User: The target is ubiquitin-related modifier 1: MAAPLSVEVEFGGGAELLFDGVKKHQVTLPGQEEPWDIRSLLVWIKKNLLKERPELFIQGDSVRPGILVLVNDADWELLGELDYQLQDQDSILFISTLHGG
The starting antibody Fv is: VH: EVQLVESGGGLVQPGGSLRLSCAASGFTFSIFSMNWVRQAPGKGLEWVGEILSRLGVITTHYAESVKGRFTISRDDSKNSLYLQMNSLKTEDTAVYYCARGPIVVGNVRYYSTAFDPWGQGTTVTVSS VL: DIVMTQTPLSLSVTPGQPASISCKSSQSLLDSDGDNLLNWVLQKPGQSPQRLIYEASDRASGVPDRFSGSGSGTDFTLKISRVEAEDVGVYYCMQIYDGSTFGQGTKLEIK

Predicted complex (target, then binder):
């Protein structure tokens, strides 16, 4: 049983447009059987925050190519990507690196 | 924990040279622009310059007061930022800070990290 | 170079009272995405600078909500709703639109 977590989720580089232009989100994740990881966070974000066109943010069980993911200012690639287990007060930043229209 | 630690300050005569270092930890150094800022005794903050890597190309930008005399470089494999100071003047006497800048990826700059954090500073004294 | 002008340069405030600092830039700091590229930085006595506000109005992590930034283009304001003793120091605005430049600083003291 994983405890509830408070995390900050932030969107940038234009990704915030998929979230009604809101960049910073203070998120309270409820307790659940499985530990919260980035994979389950993305499911939660899709259900609770994403306002339009989910294919522009999520592809499969991960982020769309061209979205950089930082956990506490470190590239998630260094932390296990989708399998990184969230800690209370983590800061997760999703940056779209789209190259124009 | 994100940390920046400057070193290499000291006493140098006018016309001399000095190289400062800034050791970074706790973040993915290579995707951030980095800055040097100085503060002369009893004076305000003065930006010295910026260095960033964009699409593999190192770009620097300098304040006019140091252009041609100071060179900013970085070694991403060592998480280190450097300031080479040549032709030093008494006016260059200051505490030198490194500060983390915006995230830079491709053509995108993300400013939530701009000038946060700052190091503790290293003192350079240029005196005869 | 973009010139940053702060007023006042010195401010003496009774604890619990509000404070306000103005910052004007010689040109617009508004970028093409609609973001104002202006930071507010505090240097407490004997300490390194620390960022308070980025993009004119966004508080940095850990900054109390009694600090607020506002303004756009060329005119910006930092407000402290209720000054506390720990707020003493020198406040700088700084532009990050083209290189960076700082205002002259505003020294805040408790009277």
């Amino acid at each position: 049983m994983a405890a509830p977590l408070s995390v900050e989720v932030e969107f940038g580089g234009g990704a915030e447009l998929l979230f009604d232009g809101v960049k910073k989100h203070q998120v309270t994740l409820p307790g659940q059987e499985e530990p919260w990881d980035i994979r389950s966070l993305l499911v939660w974000i899709k259900k609770n925050l994403l306002k339009e066109r989910p294919e522009l943010f999520i592809q499969g069980d991960s982020v769309r190519p061209g979205i950089l993911v930082l956990v506490n200012d470190a590239d998630w690639e260094l932390l296990g990507e989708l399998d990184y287990q969230l800690q209370d007060q983590d800061s997760i930043l999703f940056i779209s690196t789209l190259h124009g229209g | 924990e994100v940390q920046l630690v400057e070193s290499g300050g000291g006493l140098v005569q006018p016309g001399g040279s000095l190289r400062l270092s800034c050791a970074a930890s706790g973040f993915t150094f290579s995707i951030f622009s980095m800055n040097w800022v100085r503060q002369a005794p009893g004076k305000g903050l003065e930006w010295v310059g910026e260095i960033l890597s964009r699409l593999g190309v190192i770009t620097t930008h300098y304040a006019e007061s140091v252009k041609g005399r100071f060179t900013i470089s970085r070694d991403d494999s060592k998480n280190s930022l450097y300031l080479q100071m040549n032709s030093l003047k008494t006016e260059d006497t200051a505490v030198y800070y490194c500060a983390r800048g915006p995230i830079v990826v491709g053509n995108v700059r993300y400013y939530s990290t701009a000038f946060d954090p700052w190091g503790q500073g290293t003192t350079v004294t240029v005196s005869s | 170079d973009i010139v940053m002008t702060q007023t006042p340069l010195s401010l003496s405030v009774t604890p619990g009272q509000p404070a306000s600092i103005s910052c004007k830039s010689s040109q617009s700091l508004l970028d093409s995405d609609g973001d104002n590229l202006l930071n507010w930085v505090l240097q407490k006595p004997g300490q390194s600078p620390q960022r308070l506000i980025y993009e004119a109005s966004d508080r940095a992590s850990g900054v109390p909500d009694r600090f607020s930034g506002s303004g756009s283009g060329t005119d910006f304001t930092l407000k402290i709703s209720r000054v506390e003793a720990e707020d003493v120091g020198v406040y700088y605005c700084m532009q990050i639109y083209d290189g960076s430049t700082f205002g002259q600083g505003t020294k805040l003291e408790i009277k």
Where is the site?

Reply: It spans strand residues including Glu10, Lys24, Leu70, Leu93 and Ile95, and loop residues including Lys23, Asp73, Asp75 and Thr97. Target residues have no prefix, while H: and L: mark the antibody's heavy and light chains, each numbered sequentially. All structures and binding effects here are computed rather than measured.

User: Is L:Asp35 to Ser a gain-of-affinity substitution?

Reply: No, predicted affinity is about the same. The CDR-L1 aspartate forms a salt bridge with Lys23, which serine only grazes. L:Glu55 also pairs with that lysine, perhaps making this bridge dispensable. The start remains the running best.

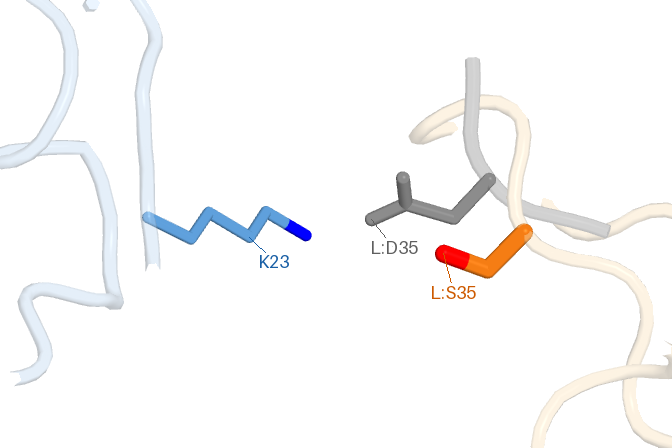
L:Asp35 to Ser beside Lys23, with the old side chain gray, the new one orange and target residues blue. Each close-up shows one of several predicted models, with close polar atoms joined by dashes; the text counts only contacts that most of the models share.

User: Should H:Asn107 to Gly be considered a gain-of-binding mutant?

Reply: No, it is predicted to lose binding. This CDR-H3 asparagine has no lasting target contact, and the mutant cannot be placed reliably, so contacts offer no explanation. Glycine may loosen the loop.

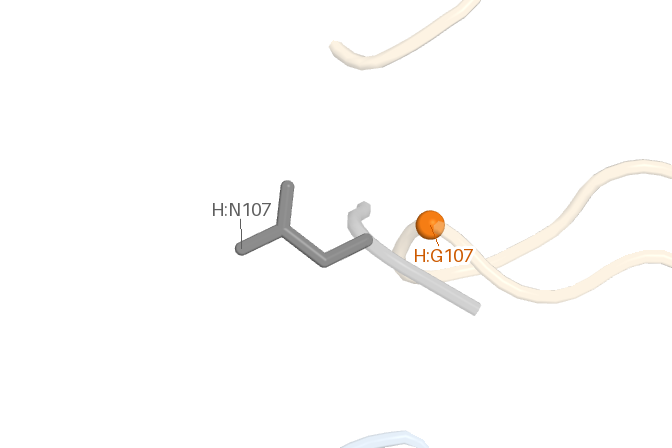
H:Asn107 to Gly, with no target residue nearby.

User: So if I introduce H:Phe27 to Arg and H:Ser112 to Tyr, does binding go down?

Reply: Yes, predicted binding drops. Beforehand, H:Phe27 in CDR-H1 rests against Asp73 and H:Ser112 in CDR-H3 brushes Glu10. The mutant's placement is uncertain, and either lost packing or added bulk could be responsible.

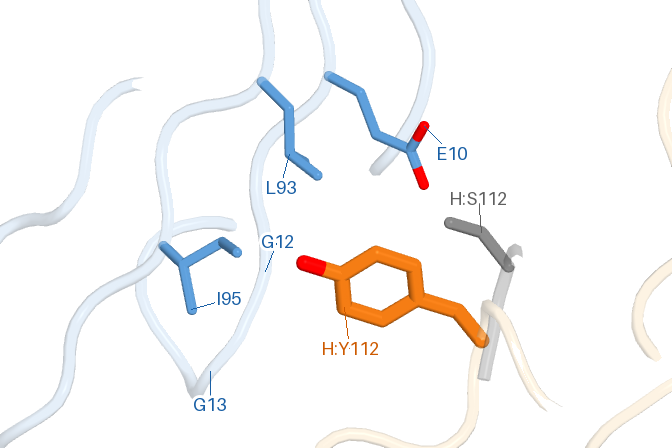
H:Ser112 to Tyr near Glu10, Leu93 and Ile95.

User: Would H:Phe115 to Met help or hurt the interaction?

Reply: Neither, really, in the predictions. Both side chains are hydrophobic, and neither engages the target consistently from this CDR-H3 position.

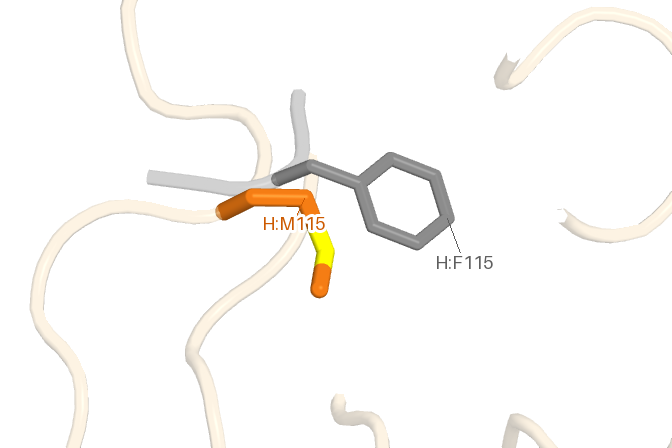
H:Phe115 to Met, with no target residue in range.

User: Is binding worse or better with H:Val105 to Asn and H:Tyr110 to Phe?

Reply: Neither; computed binding is about level. In CDR-H3, asparagine keeps valine's contact with Thr97, reaches Leu68 and hydrogen-bonds to the Ile95 backbone. Phenylalanine keeps the ring against Glu10, Gly12, Leu93 and Ile95 but loses the hydrogen bond to Glu10. A gain and a loss may cancel, and neither change is kept.

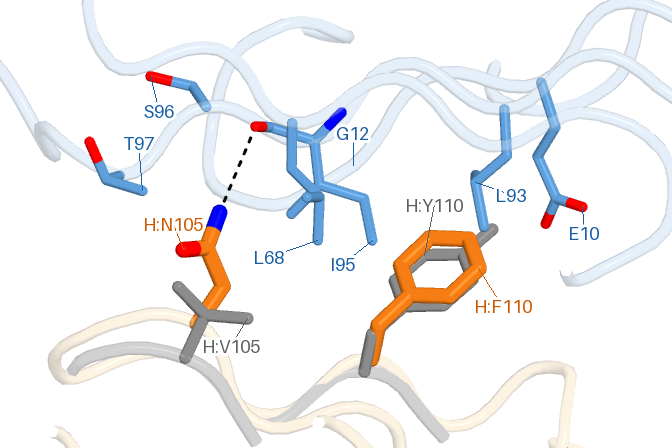
H:Val105 to Asn and H:Tyr110 to Phe near Glu10, Leu68, Ile95 and Thr97.

User: Are H:Ser112 to Gly and H:Thr113 to Ser a gain-of-affinity pair?

Reply: Yes, predicted affinity improves greatly, making this the running best. The old residues only skim Glu10 and Asp73, respectively, and the new ones hold no contact. Packing of H:Ile103 against Leu70 and of H:Tyr110 against Gly12 also disappears, so contacts do not explain the gain. Smaller side chains may let CDR-H3 settle more comfortably, but neither change can be credited alone.

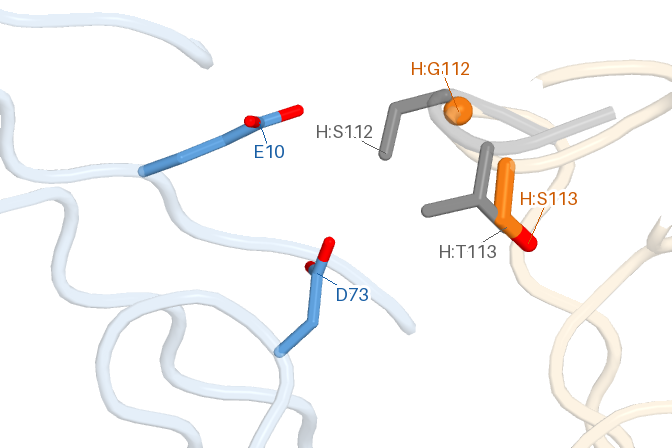
H:Ser112 to Gly and H:Thr113 to Ser, with Glu10 and Asp73.

User: Does L:Gly99 to Leu count as a gain-of-binding mutant?

Reply: No, the computed effect is neutral. This CDR-L3 position has no stable contact with the target as either glycine or leucine.

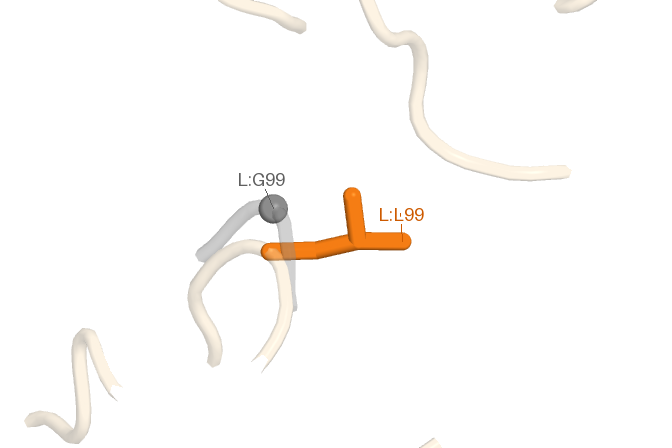
L:Gly99 to Leu, with no target residue close by.

User: If I introduce H:Phe32 to Leu and H:Val108 to Leu, does binding go down?

Reply: Yes, it is predicted to drop sharply. H:Phe32 in CDR-H1 lightly touches Leu70 and Asp73, and H:Val108 in CDR-H3 lies against Thr97. The mutant has no dependable pose. Both positions stay hydrophobic, so shape may matter at one or both.

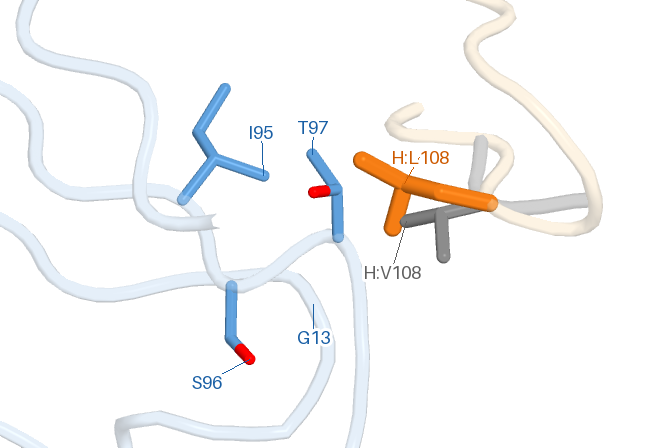
H:Val108 to Leu near Gly13, Ile95, Ser96 and Thr97.

User: Would H:Tyr110 to Phe on its own help or hurt?

Reply: It hurts predicted binding. The ring still covers Glu10, Leu93 and Ile95 and now meets Gly12, but it lacks the hydroxyl that bonds to Glu10. That bond therefore seems useful. In the earlier pair, H:Asn105 or the different loop background may mask its loss.

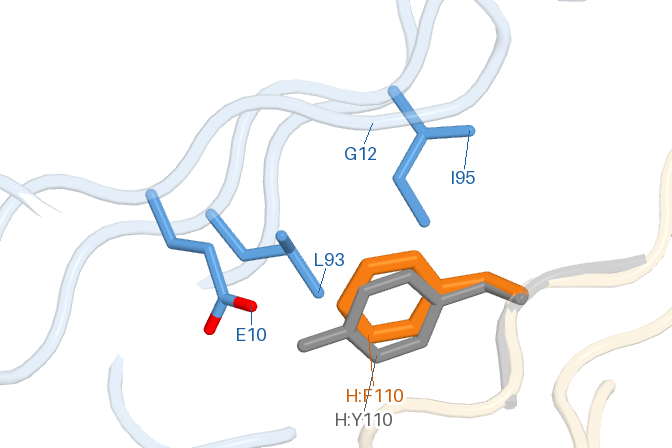
H:Tyr110 to Phe beside Glu10, Gly12, Leu93 and Ile95.

User: Is binding worse or better with H:Ile31 to Asp and H:Arg100 to Glu?

Reply: Far worse, by prediction. In the running best, H:Ile31 in CDR-H1 leans on Leu70, and H:Arg100 in CDR-H3 forms a salt bridge with Asp73. No trustworthy pose emerges for the mutant. One new carboxylate would face a hydrophobic residue and the other a like charge, and either could be costly.

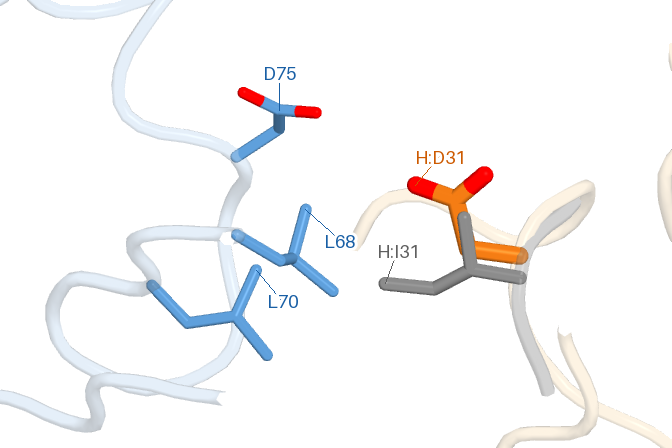
H:Ile31 to Asp laid onto the running best's pose, near Leu68, Leu70 and Asp75.

User: Is H:Thr28 to Glu a gain-of-affinity change?

Reply: No, it greatly reduces predicted affinity. This CDR-H1 threonine bonds backbone to backbone with Asp73 and also hydrogen-bonds to the Asp75 backbone. Glutamate retains both bonds and reaches Ala74 and Leu78, while H:Phe32 settles against Asp73. However, the new negative charge lies close to Asp75, and repulsion probably outweighs the added packing.

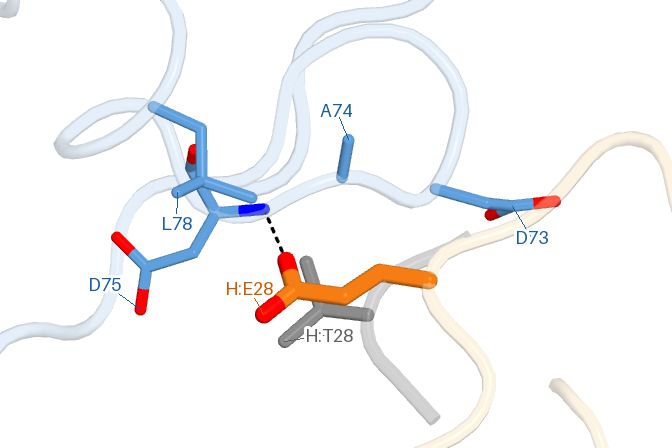
H:Thr28 to Glu beside Asp73, Ala74, Asp75 and Leu78.

User: Should H:Arg100 to Tyr with L:Glu55 to Pro be considered a gain-of-binding mutant?

Reply: No, the computed loss of binding is large. Tyrosine trades the Asp73 salt bridge for a hydrogen bond and packing, while proline in CDR-L2 gives up the Lys23 bridge. The antibody shifts: H:Tyr110 leaves Glu10 for Gly12 and Gly13, H:Val105 leaves Thr97, and H:Ser113 gains a backbone hydrogen bond with Asp73. The new contacts apparently fall short, though the blame cannot be split between the changes.

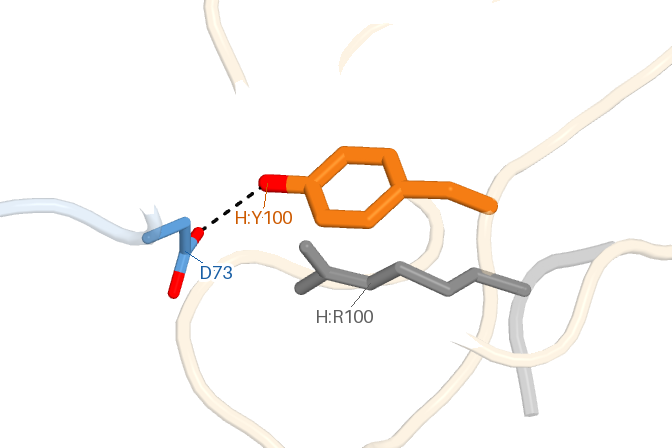
H:Arg100 to Tyr beside Asp73.

User: So with H:Leu55 to Asp, does binding go down?

Reply: No, predicted binding goes up, and this mutant becomes the running best. Neither residue at this CDR-H2 position keeps a contact with the target, so the interface does not explain the gain. Aspartate might simply suit the loop or its solvent exposure better.

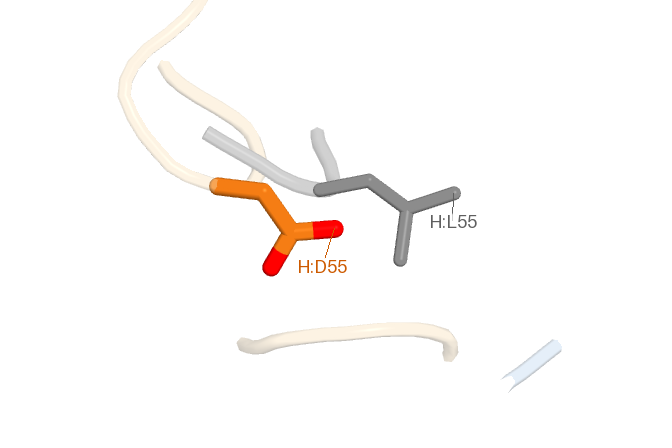
H:Leu55 to Asp, with no target residue nearby.

User: Would H:Arg100 to Gly help or hurt?

Reply: It is expected to hurt badly. Glycine removes the Asp73 salt bridge, and the framework residue L:Tyr54 also loses its hydrogen bond to Lys24. This mutant isolates the arginine and suggests that its positive charge anchors the antibody, although glycine's flexibility may add to the loss.

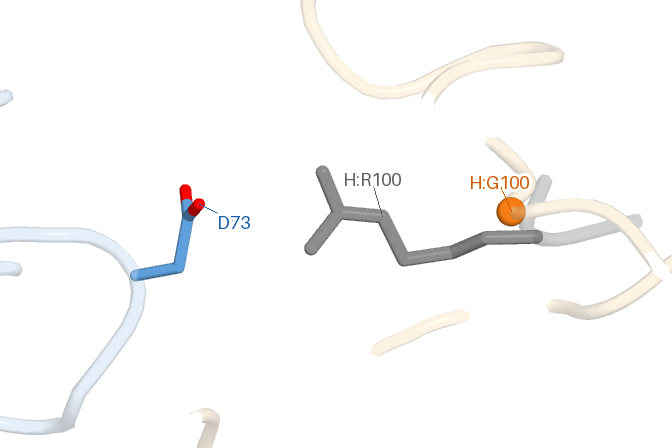
H:Arg100 to Gly beside Asp73.

User: Is binding worse or better with H:Val57 to Glu and H:Gly112 to Thr?

Reply: Worse, as modelled. Position H:57 in CDR-H2 has no persistent contact before or after. Threonine adds a hydrogen bond to Glu10, and H:Tyr110 regains Gly12, so contacts do not account for the loss. It fits a preference for minimal bulk at H:112, as do the glycine and tyrosine mutants, but each carries a second change.

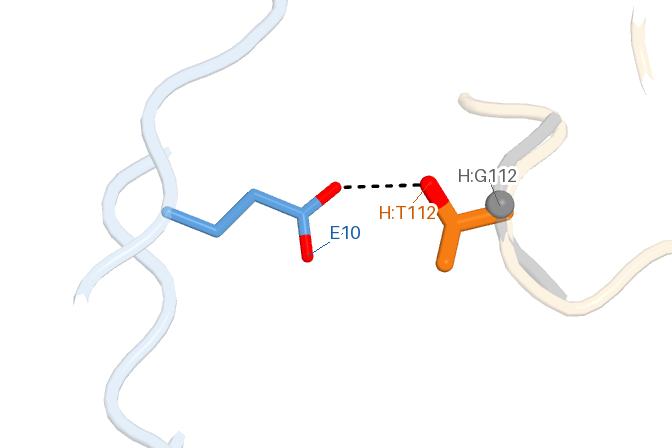
H:Gly112 to Thr beside Glu10.

User: Are H:Arg100 to Tyr and H:Tyr110 to Leu a gain-of-affinity pair?

Reply: No, predicted affinity falls steeply. The changes remove both the charge that pairs with Asp73 and the phenol that meets Glu10, Leu93 and Ile95. The mutant cannot be positioned with confidence, so its contacts are unknown.

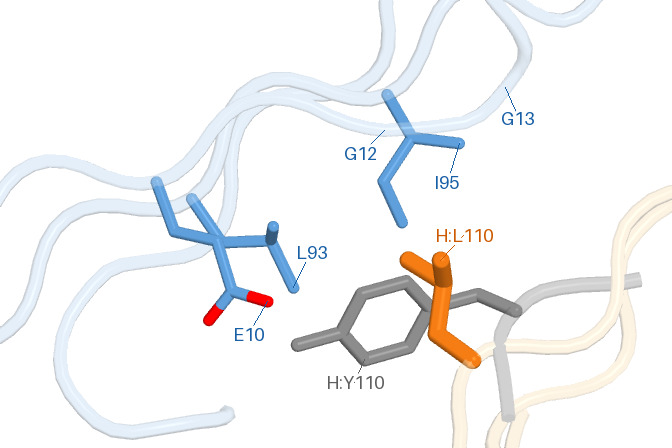
H:Tyr110 to Leu near Glu10, Leu93 and Ile95.

User: Should H:Val104 to Asn with H:Phe115 to Met be considered a gain-of-binding mutant?

Reply: No, predicted binding holds steady. Neither CDR-H3 position engages the target consistently before or after, which may explain the tolerance.

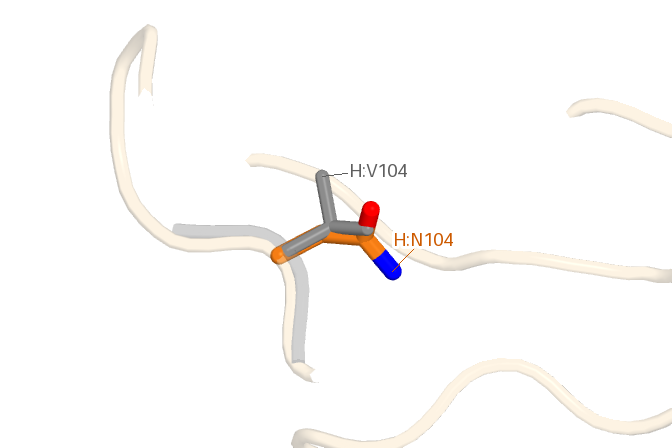
H:Val104 to Asn, with no target residue in range.

User: Which design is best overall?

Reply: It carries H:Leu55 to Asp, H:Ser112 to Gly and H:Thr113 to Ser: VH: EVQLVESGGGLVQPGGSLRLSCAASGFTFSIFSMNWVRQAPGKGLEWVGEILSRDGVITTHYAESVKGRFTISRDDSKNSLYLQMNSLKTEDTAVYYCARGPIVVGNVRYYGSAFDPWGQGTTVTVSS VL: DIVMTQTPLSLSVTPGQPASISCKSSQSLLDSDGDNLLNWVLQKPGQSPQRLIYEASDRASGVPDRFSGSGSGTDFTLKISRVEAEDVGVYYCMQIYDGSTFGQGTKLEIK
It is predicted to bind far better than the start, with moderate confidence in the modelled interface.

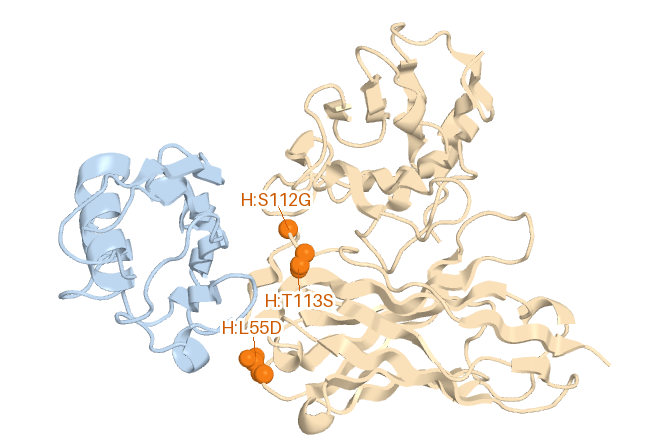
The whole final complex, with the target pale blue, the antibody pale orange and side chains that differ from the start as orange spheres.

User: What does this target want from a binder?

Reply: The predictions favor arginine at H:100 to pair with Asp73, and tyrosine at H:110, with its ring against Leu93 and Ile95 and its hydroxyl bonded to Glu10. Small, neutral H:Thr28 holds the backbone of the acidic loop, beside H:Phe27 on Asp73. Hydrophobic residues fill out the interface: H:Ile31 on Leu70, H:Ile103 on Ile95, and H:Val105 and H:Val108 on Thr97. In the final design, acidic L:Glu55 and L:Asp58 pair with Lys23, and L:Tyr54 bonds to Lys24.

The predicted gains come from residues without steady contacts: the small pair H:Gly112 and H:Ser113, and H:Asp55. The predictions argue against placing negative charge beside Asp73 or Asp75, removing the H:100 arginine or the H:110 hydroxyl, and putting glycine at H:107. Paired changes also suggest caution with bulk at H:112 and with reshaping H:Phe32 and H:Val108. Extra contacts alone do not ensure better predicted binding.